Designing a minibinder against a spondin domain-containing protein

The target is a spondin domain-containing protein from Flavobacteriaceae.

Target sequence: MRKLFLTLFVMSMVLYGCGSDDSSGTPPTDDTTDDNGGGPTPSATYRITFRPDFTADNFPDDYPDNPRFSEILVAVHATNSHIFQEGTQASDGVKAVAETGDTAVLVNELSAQGDDDTILFLVTVAGSDGGPTDEQAVTVTIDPEKTSISFISGLSPSPDWFVGVDAQSLVSGNTLVEELEVNLVALDAGTDSGSTYTSPDEPTDPPGLITEIDTPPLGNSSGLSSIIGTVRIERTDI

Starting binder sequence: SEEERERKIRRIIDMIRVTIKVLIRAIEEAEGEVEVEVEATEESERGIVTAPEGPYAEIEILLYQIFLNLLRLKKLL

Folding the sequences together gives this model.
């Protein structure tokens, strides 16, 4: 039943809707400065591409068996909101992603906030199931009041290490960016004090803060965090 | 307020429009008939979407977002 309904709906949109929905390029004539602001921040679509680069050559210290990135949570949300934030204490949801790769707690936390006033979409995406360099992508829609993207994925195995993008704005000046790329470093959730990929559980009490990892095995000899991958964000509605 | 509701309606309609535009393009690039399964679940009604995998994943995720926004529009009307 559901397959048949959507098949007919999609074919109907293609056959009838091409002309009517594309009436446009019509300038924003309906009114107010609030919803278009003279047009610089319309609704748009973006492809978000996660490209992990967690190889033994780049991370030779104790490189683990069967490394991967866990199920990804992507959020489209309002400016000045965060699903995690460096320098703050991890929520129970961020802890669960970092320690176990489970996104359900974080999704429930964010949904309980809840509502389309802050979070427009919460999208879970498969992790790097094909290995530590397995690329994943998703396309999301934004609106003028929800122009920030956040991304989080756990590193497995690890005590409480993860990668993420914190509230990346898609607005530059008064316009939407066409493309940008974020380098990823590994983050420590501050919830487990283990120092290696396979360290036994050592809960941090009291909990620390979310920080970048700039020490072995995920930092370099200069005391800087090593780049472990990228997230590329590309506008697709143009 | 009534003004806030009307602004929200216009934003939702604009999102649906741009998403449909991109969806039509993706269908044309896929060449041929597309069969997509969308499930109305408690999670989807809360704005939670699991991104699909497979050769039509782009089409499926765009349809999910349209569906969510149609539900939101229904609540405001």
């Amino acid at each position: 039943m559901r397959k048949l309904f959507l098949t007919l709906f999609v074919m109907s949109m293609v056959l009838y809707g091409c002309g009517s929905d594309d009436s446009s390029g019509t300038p924003p004539t309906d009114d107010t400065t609030d919803d278009n602001g003279g047009g610089p921040t319309p609704s748009a679509t973006y492809r978000i591409t996660f490209r992990p680069d967690f190889t033994a050559d780049n991370f030779p210290d104790d490189y683990p068996d069967n490394p991967r990135f866990s199920e990804i949570l992507v959020a489209v949300h309002a400016t000045n909101s965060h699903i995690f934030q460096e320098g703050t204490q991890a929520s129970d949801g961020v802890k669960a992603v970092a320690e176990t790769g489970d996104t359900a707690v974080l999704v429930n936390e964010l949904s309980a906030q809840g509502d389309d006033d802050t979070i427009l979409f919460l999208v879970t995406v498969a992790g790097s199931d094909g290995g530590p360099t397995d690329e994943q992508a998703v396309t999301v829609t934004i609106d003028p009041e929800k122009t920030s993207i956040s991304f989080i994925s756990g590193l497995s195995p690890s005590p409480d290490w993860f990668v993420g993008v914190d509230a990346q704005s898609l607005v530059s000046g008064n316009t939407l960016v066409e493309e940008l790329e974020v380098n990823l470093v590994a983050l420590d959730a501050g919830t487990d004090s283990g120092s290696t990929y396979t360290s036994p559980d050592e809960p941090t009490d009291p909990p620390g803060l979310i920080t970048e990892i700039d020490t072995p095995p995920l930092g370099n000899s200069s005391g800087l965090s090593s780049i472990i991958g990228t997230v590329r964000i590309e506008r697709t509605d143009i | 307020s009534e003004e806030e509701r009307e602004r929200k309606i216009r934003r939702i309609i604009d999102m649906i429009r741009v998403t449909i535009k991109v969806l039509i393009r993706a269908i044309e690039e896929a060449e041929g008939e597309v069969e997509v399964e969308v499930e109305a679940t408690e999670e989807s009604e809360r704005g939670i979407v699991t991104a699909p995998e497979g050769p039509y994943a782009e089409i499926e995720i765009l349809l999910y977002q349209i569906f969510l926004n149609l539900l939101r529009l229904k609540k405001l009307l």

Every structure and binding outcome described here comes from computation, not from experiment.

Q: How does Thr50Gln, in the binder's strand, compare with the starting design?

A: It ranks higher and becomes the best design so far. Thr50 hydrogen-bonds to target Thr124, whereas Gln50 only brushes target Thr124 and Glu71. The binder shifts, however, and its Val36 and Val38 gain backbone hydrogen bonds with target Leu8 and Leu6. The benefit may come from that rearrangement.

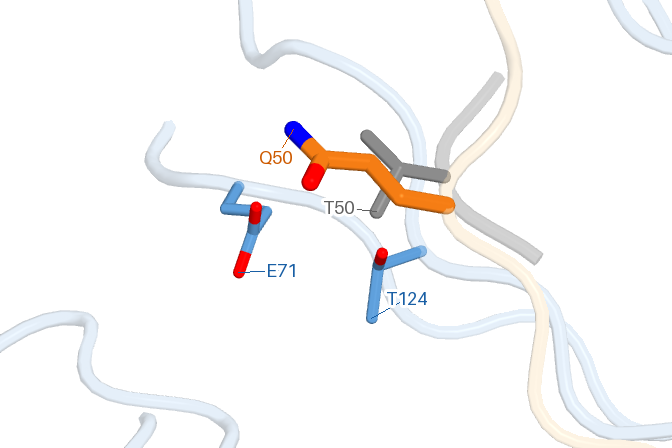
Thr50Gln, with the old side chain in gray, the new one in orange, and target Glu71 and Thr124 in blue. Only one of the repeated predictions is pictured each time, with dashes for its possible hydrogen bonds; only those that persist from model to model count as bonds in the text.

Q: With Gln50 carried forward, what does Gln65Val do in the third helix?

A: Predicted binding is essentially unchanged, so Gln65 stays. Valine still rests against target Phe121, but its side chain cannot make glutamine's hydrogen bonds to target Thr139 and Thr141. Those bonds appear dispensable here.

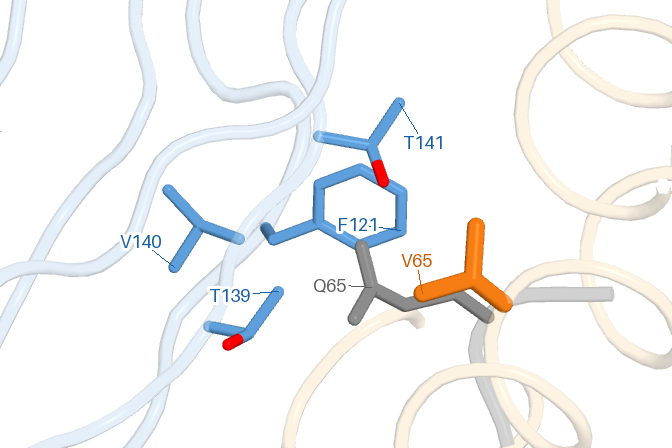
Gln65Val beside target Phe121, Thr139, Val140 and Thr141.

Q: What happens when Asp14Glu in the first helix is paired with Leu63Ala in the third?

A: The variant ranks about the same, and neither replacement is kept. Asp14 hydrogen-bonds to target Ser43, which the longer glutamate only grazes. Alanine gives up a marginal contact with target Leu6.

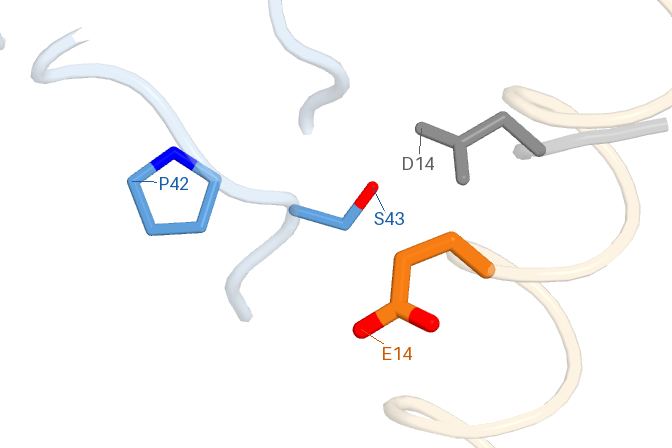
Asp14Glu near target Pro42 and Ser43.

Q: How does the loop replacement Gly32Lys fare?

A: The modelled interface deteriorates sharply, and glycine stays. Gly32 hydrogen-bonds through its backbone to target Ser12, while lysine finds no lasting partner. Binder Ile27 and Val36 also lose their contacts with target Val10 and Leu8. Glycine may permit a backbone shape or close approach that a side chain prevents.

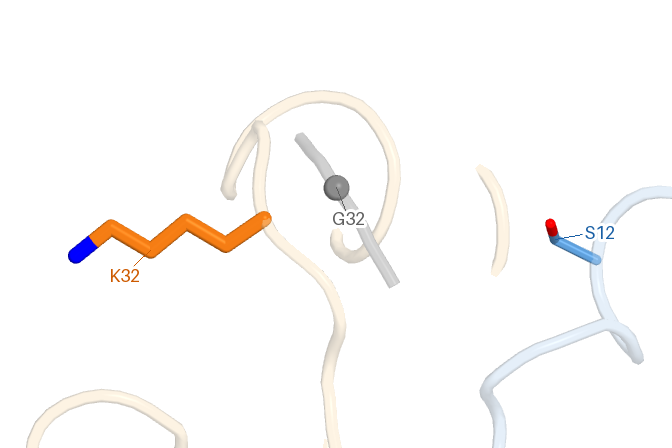
Gly32Lys with target Ser12.

Q: What is the effect of Leu63Met in the third helix?

A: The ranking hardly moves, and Leu63 remains. Leucine lightly touches target Leu6, whereas the flexible methionine settles against target Leu8. Trading one nonpolar neighbor for another seems to offer little.

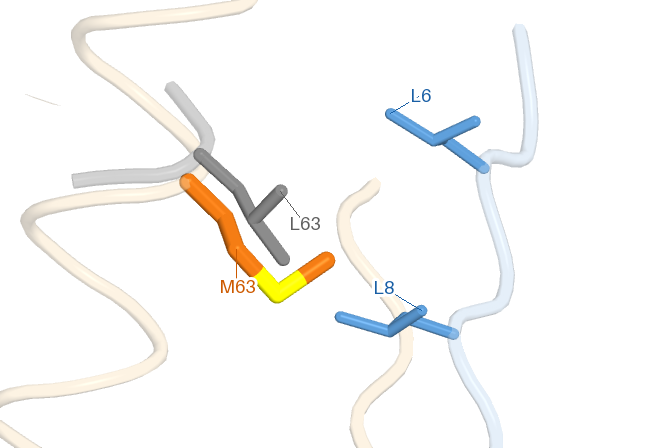
Leu63Met alongside target Leu6 and Leu8.

Q: What follows from Thr19Tyr in the first helix?

A: Predicted affinity decreases greatly, so threonine is retained. Tyrosine keeps a hydrogen bond to target Thr141 and adds packing against that residue and target Thr45. Yet binder Met15 loses contact with Thr141, and binder Arg11 loses its salt bridge to target Asp143. The large ring probably disturbs the fit of the neighboring helical turns.

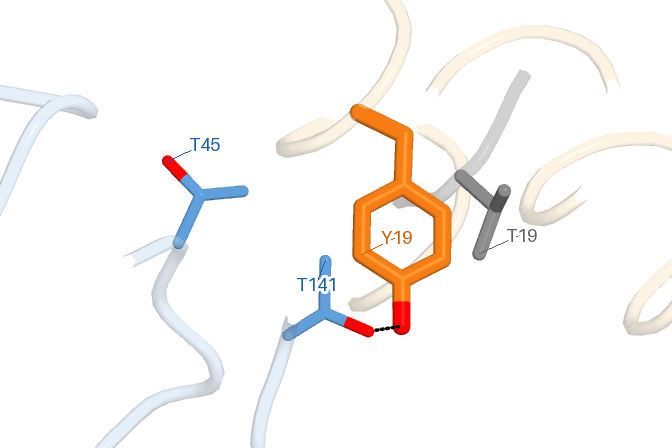
Thr19Tyr next to target Thr45 and Thr141.

Q: Where does Gln65Ser, in the third helix, rank?

A: It is about level with the best design so far and is set aside. Serine hydrogen-bonds to target Thr141 but lacks glutamine's packing against target Phe121 and Val140. Three backbone hydrogen bonds from the binder's loop to target Leu4, Leu6 and Leu8 also disappear, without an evident cost.

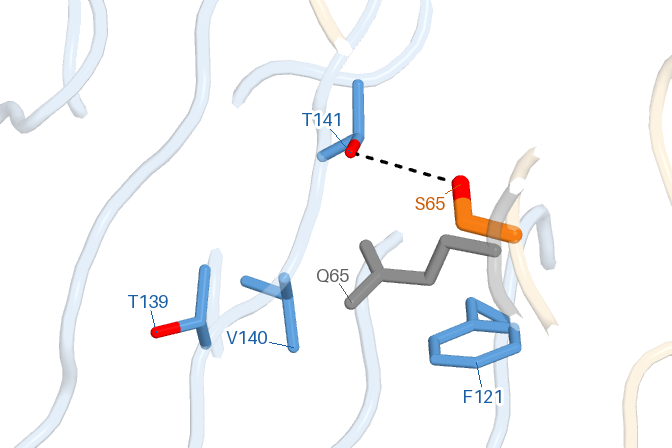
Gln65Ser with target Phe121, Thr139, Val140 and Thr141.

Q: What does the loop replacement Glu35Thr do?

A: It leaves predicted binding much as it was and is not adopted. Glu35 lies against target Thr7, while threonine makes no persistent contact, which suggests that this interaction contributes little.

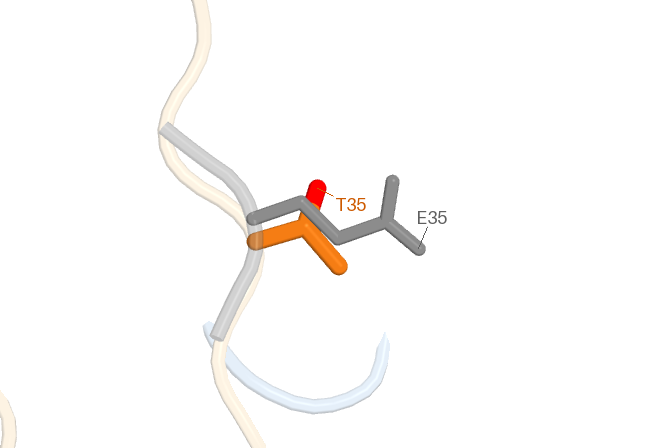
Glu35Thr, with the old binder overlaid on the new pose and no target residue near enough to draw.

Q: How does Ile48Leu in the strand affect the design?

A: The rank is similar, so Ile48 stays. Both isomers cover the hydrophobic target residues Val107 and Leu122, although leucine no longer reaches target Ser111. This patch appears to accept either shape.

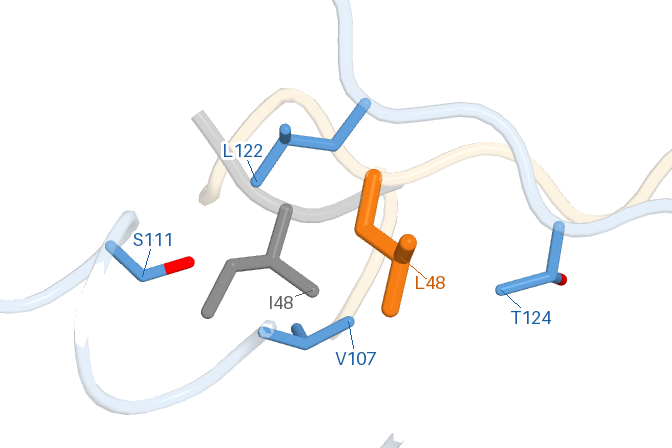
Ile48Leu among target Val107, Ser111, Leu122 and Thr124.

Q: What comes of Gly32Leu in the loop?

A: This variant ranks far lower and is dropped. The hydrogen bonds to target Ser12 vanish, the binder moves, and contacts with target Leu6, Leu8 and Val10 are lost. Since charged and hydrophobic replacements both fare badly, the likely problem is added bulk or the loss of glycine's backbone freedom.

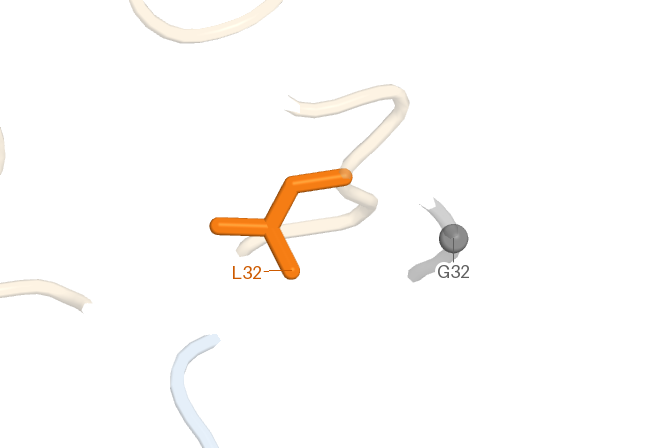
Gly32Leu, with the old binder superimposed on the new pose and no target residue within drawing range.

Q: How do Val36Met in the loop and Glu58Leu in the third helix perform together?

A: The modelled interface holds about steady, and neither is carried forward. Met36 loses valine's backbone hydrogen bond with target Leu8. Leu58 still touches target Thr139, but cannot reproduce glutamate's hydrogen bond to it or the salt bridge to target Arg47. New packing between binder Ile61 and target Phe121 may partly compensate.

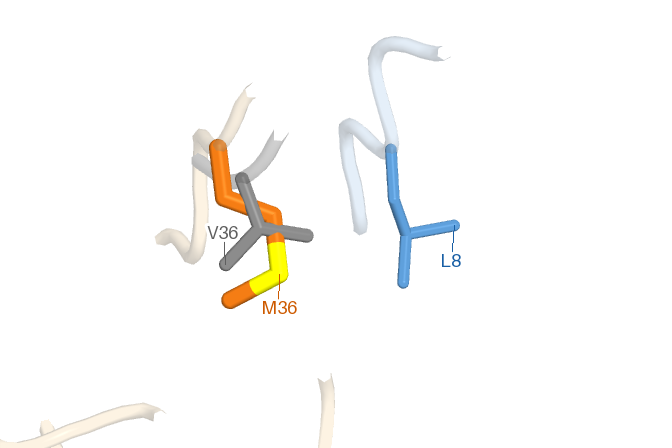
Val36Met beside target Leu8.

Q: What does Gln65Asn change in the third helix?

A: Predicted affinity stays about the same, and glutamine is kept. Asparagine, one carbon shorter, only skims target Phe121, Thr139 and Thr141. As with valine and serine, giving up glutamine's full set of contacts makes little difference.

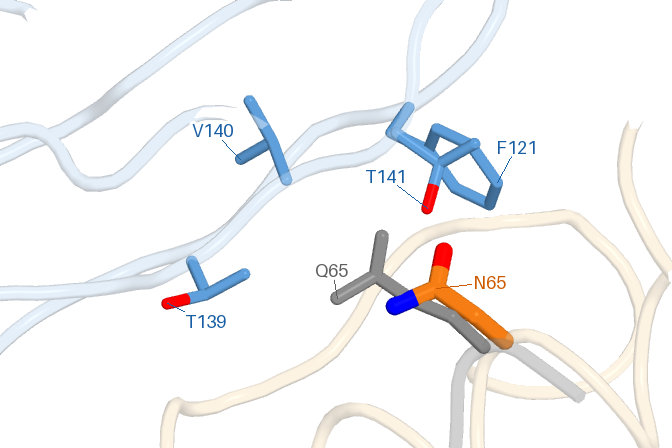
Gln65Asn near target Phe121, Thr139, Val140 and Thr141.

Q: How does Glu28Leu in the first helix compare?

A: It ranks alongside the best design so far and is not kept. Glu28 has only a faint contact with target Met13, and leucine has no stable one, so the added hydrophobic surface apparently finds nothing to cover.

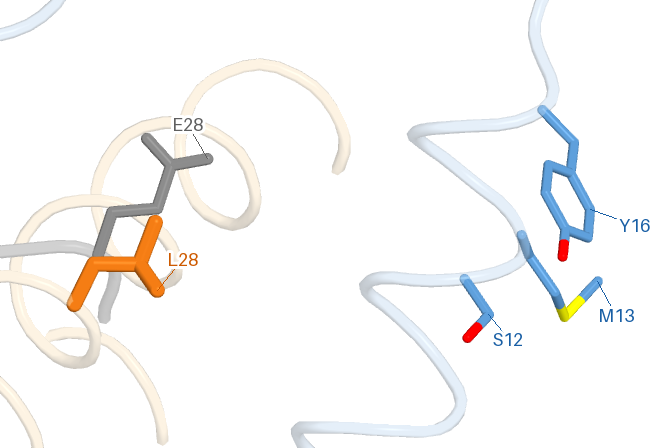
Glu28Leu with target Ser12, Met13 and Tyr16.

Q: What is the result of Val34Pro in the loop?

A: The modelled interface improves, and Pro34 joins Gln50 in the best design so far. Val34 shares a backbone hydrogen bond with target Val10, while proline has no settled target contact. Elsewhere, binder Ile61 gains packing against target Phe121, and binder Gln65 loses a hydrogen bond to target Thr141. These contacts do not clearly explain the gain, though proline may stiffen the loop in a useful shape.

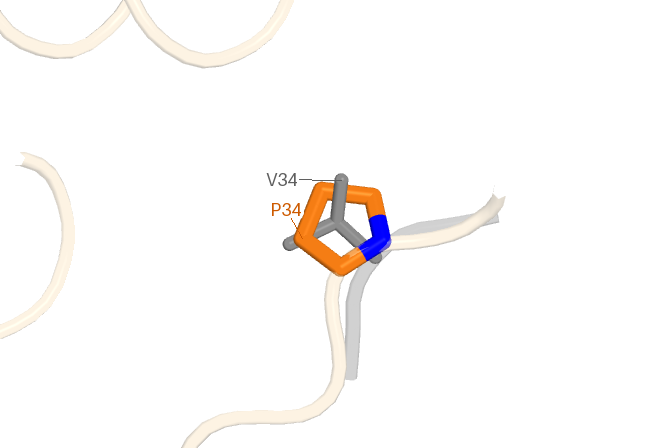
Val34Pro, with the old binder laid over the new pose and no target residue close enough to show.

Q: On this new background, what does Glu45Trp do in the second helix?

A: Predicted binding is effectively unchanged, and Glu45 remains. Its salt bridge to target Arg2 is lost in the variant, and tryptophan finds no regular partner. Either the bridge matters little, or a new contact between binder Glu37 and target Phe5 may offset it.

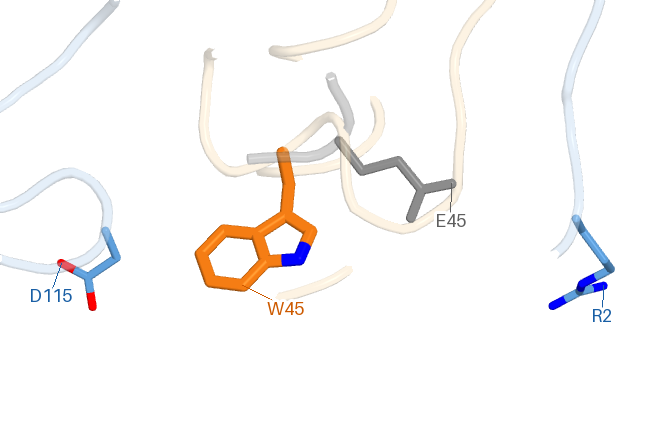
Glu45Trp near target Arg2 and Asp115.

Q: What happens with Arg11Ile and Asp14Glu together in the first helix?

A: Predicted binding is reduced, so both are discarded. Arg11 forms salt bridges with target Asp143 and Glu145, whereas isoleucine merely rests against Asp143. Glu14 loses aspartate's hydrogen bonds to target Ser43, and the binder repositions. Removing a positive charge from an acidic patch is a plausible cause, since Asp14Glu was tolerated in another pairing, but neither replacement is tested alone.

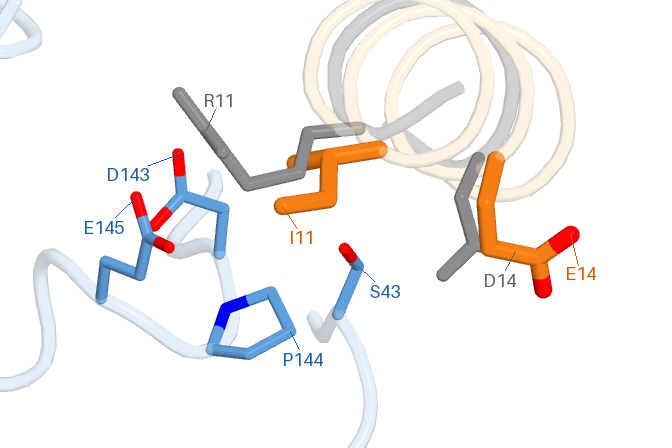
Arg11Ile and Asp14Glu, with the old binder overlaid on the new pose, beside target Ser43, Asp143, Pro144 and Glu145.

Q: How do Phe67Ile and Leu68Val fare together in the third helix?

A: The variant ranks better, and both enter the best design so far. Ile67 nestles against target Leu6, which phenylalanine hardly reaches, and Val68 preserves leucine's contact with target Phe121. As the pose adjusts, binder Arg46 gains a hydrogen bond to target Ser111, and binder Ile61 meets target Val138. Smaller hydrophobic side chains may allow a closer fit, though the credit cannot be divided between them.

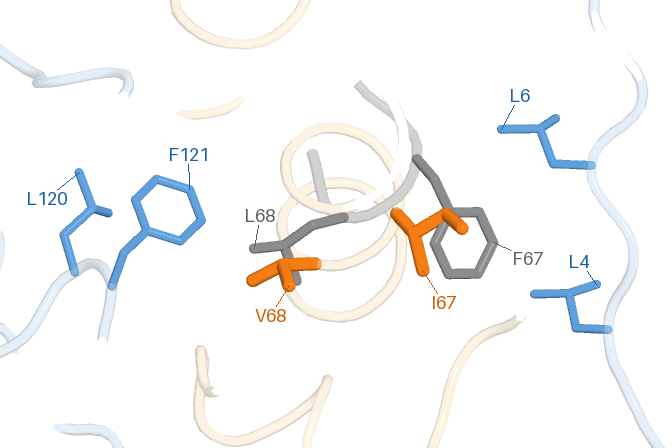
Phe67Ile and Leu68Val with target Leu4, Leu6, Leu120 and Phe121.

Q: What effect does Glu39Asp have in the loop?

A: The rank is about the same, and Glu39 stays. Glutamate only grazes target Lys3, Leu4 and Phe5, while aspartate lies against Lys3 and Phe5 and hydrogen-bonds to the Leu4 backbone. Extra contacts do not always raise predicted affinity.

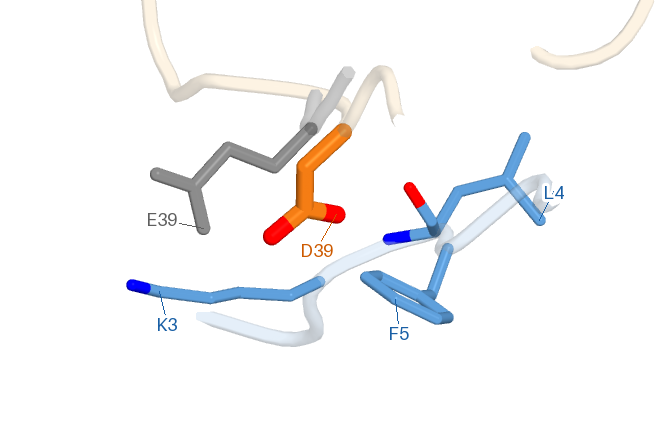
Glu39Asp beside target Lys3, Leu4 and Phe5.

The best design overall carries Val34Pro, Thr50Gln, Phe67Ile and Leu68Val. It ranks far higher than the start, and its interface is predicted with confidence.

Final binder sequence: SEEERERKIRRIIDMIRVTIKVLIRAIEEAEGEPEVEVEATEESERGIVQAPEGPYAEIEILLYQIIVNLLRLKKLL

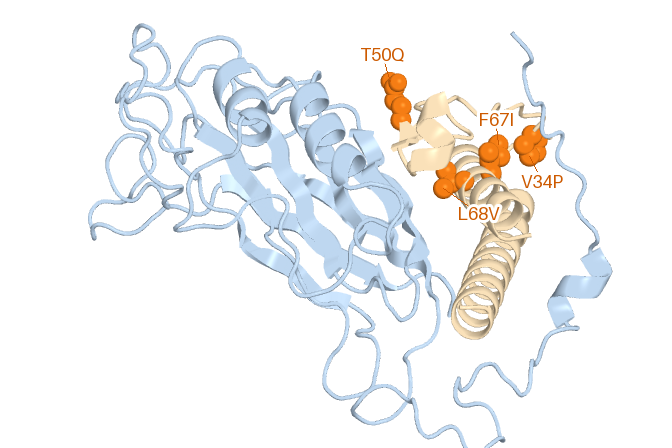
The final complex, with the target in pale blue, the binder in pale orange, and side chains that differ from the start as orange spheres.

The predictions favor a first helix with positively charged Arg11 facing target Asp143 and Glu145, hydrophobic Met15 against target Leu120 and Ile142, and small, polar Thr19 at target Thr141. The binder's Gly47, Val49 and Ala51 pair through their backbones with target Leu122 and Thr124, while isoleucine or leucine at position 48 covers target Val107. In the third helix, the favored combination is compact, hydrophobic Ile67 and Val68, against target Leu6 and Phe121. Binder position 65 accepts several smaller side chains despite its many contacts.

The predictions also favor Gly32, Pro34 and Gln50 in the binder, perhaps for their influence on its shape and placement. They argue against a large side chain at position 32, a bulky ring at position 19, and giving up Arg11 together with Asp14.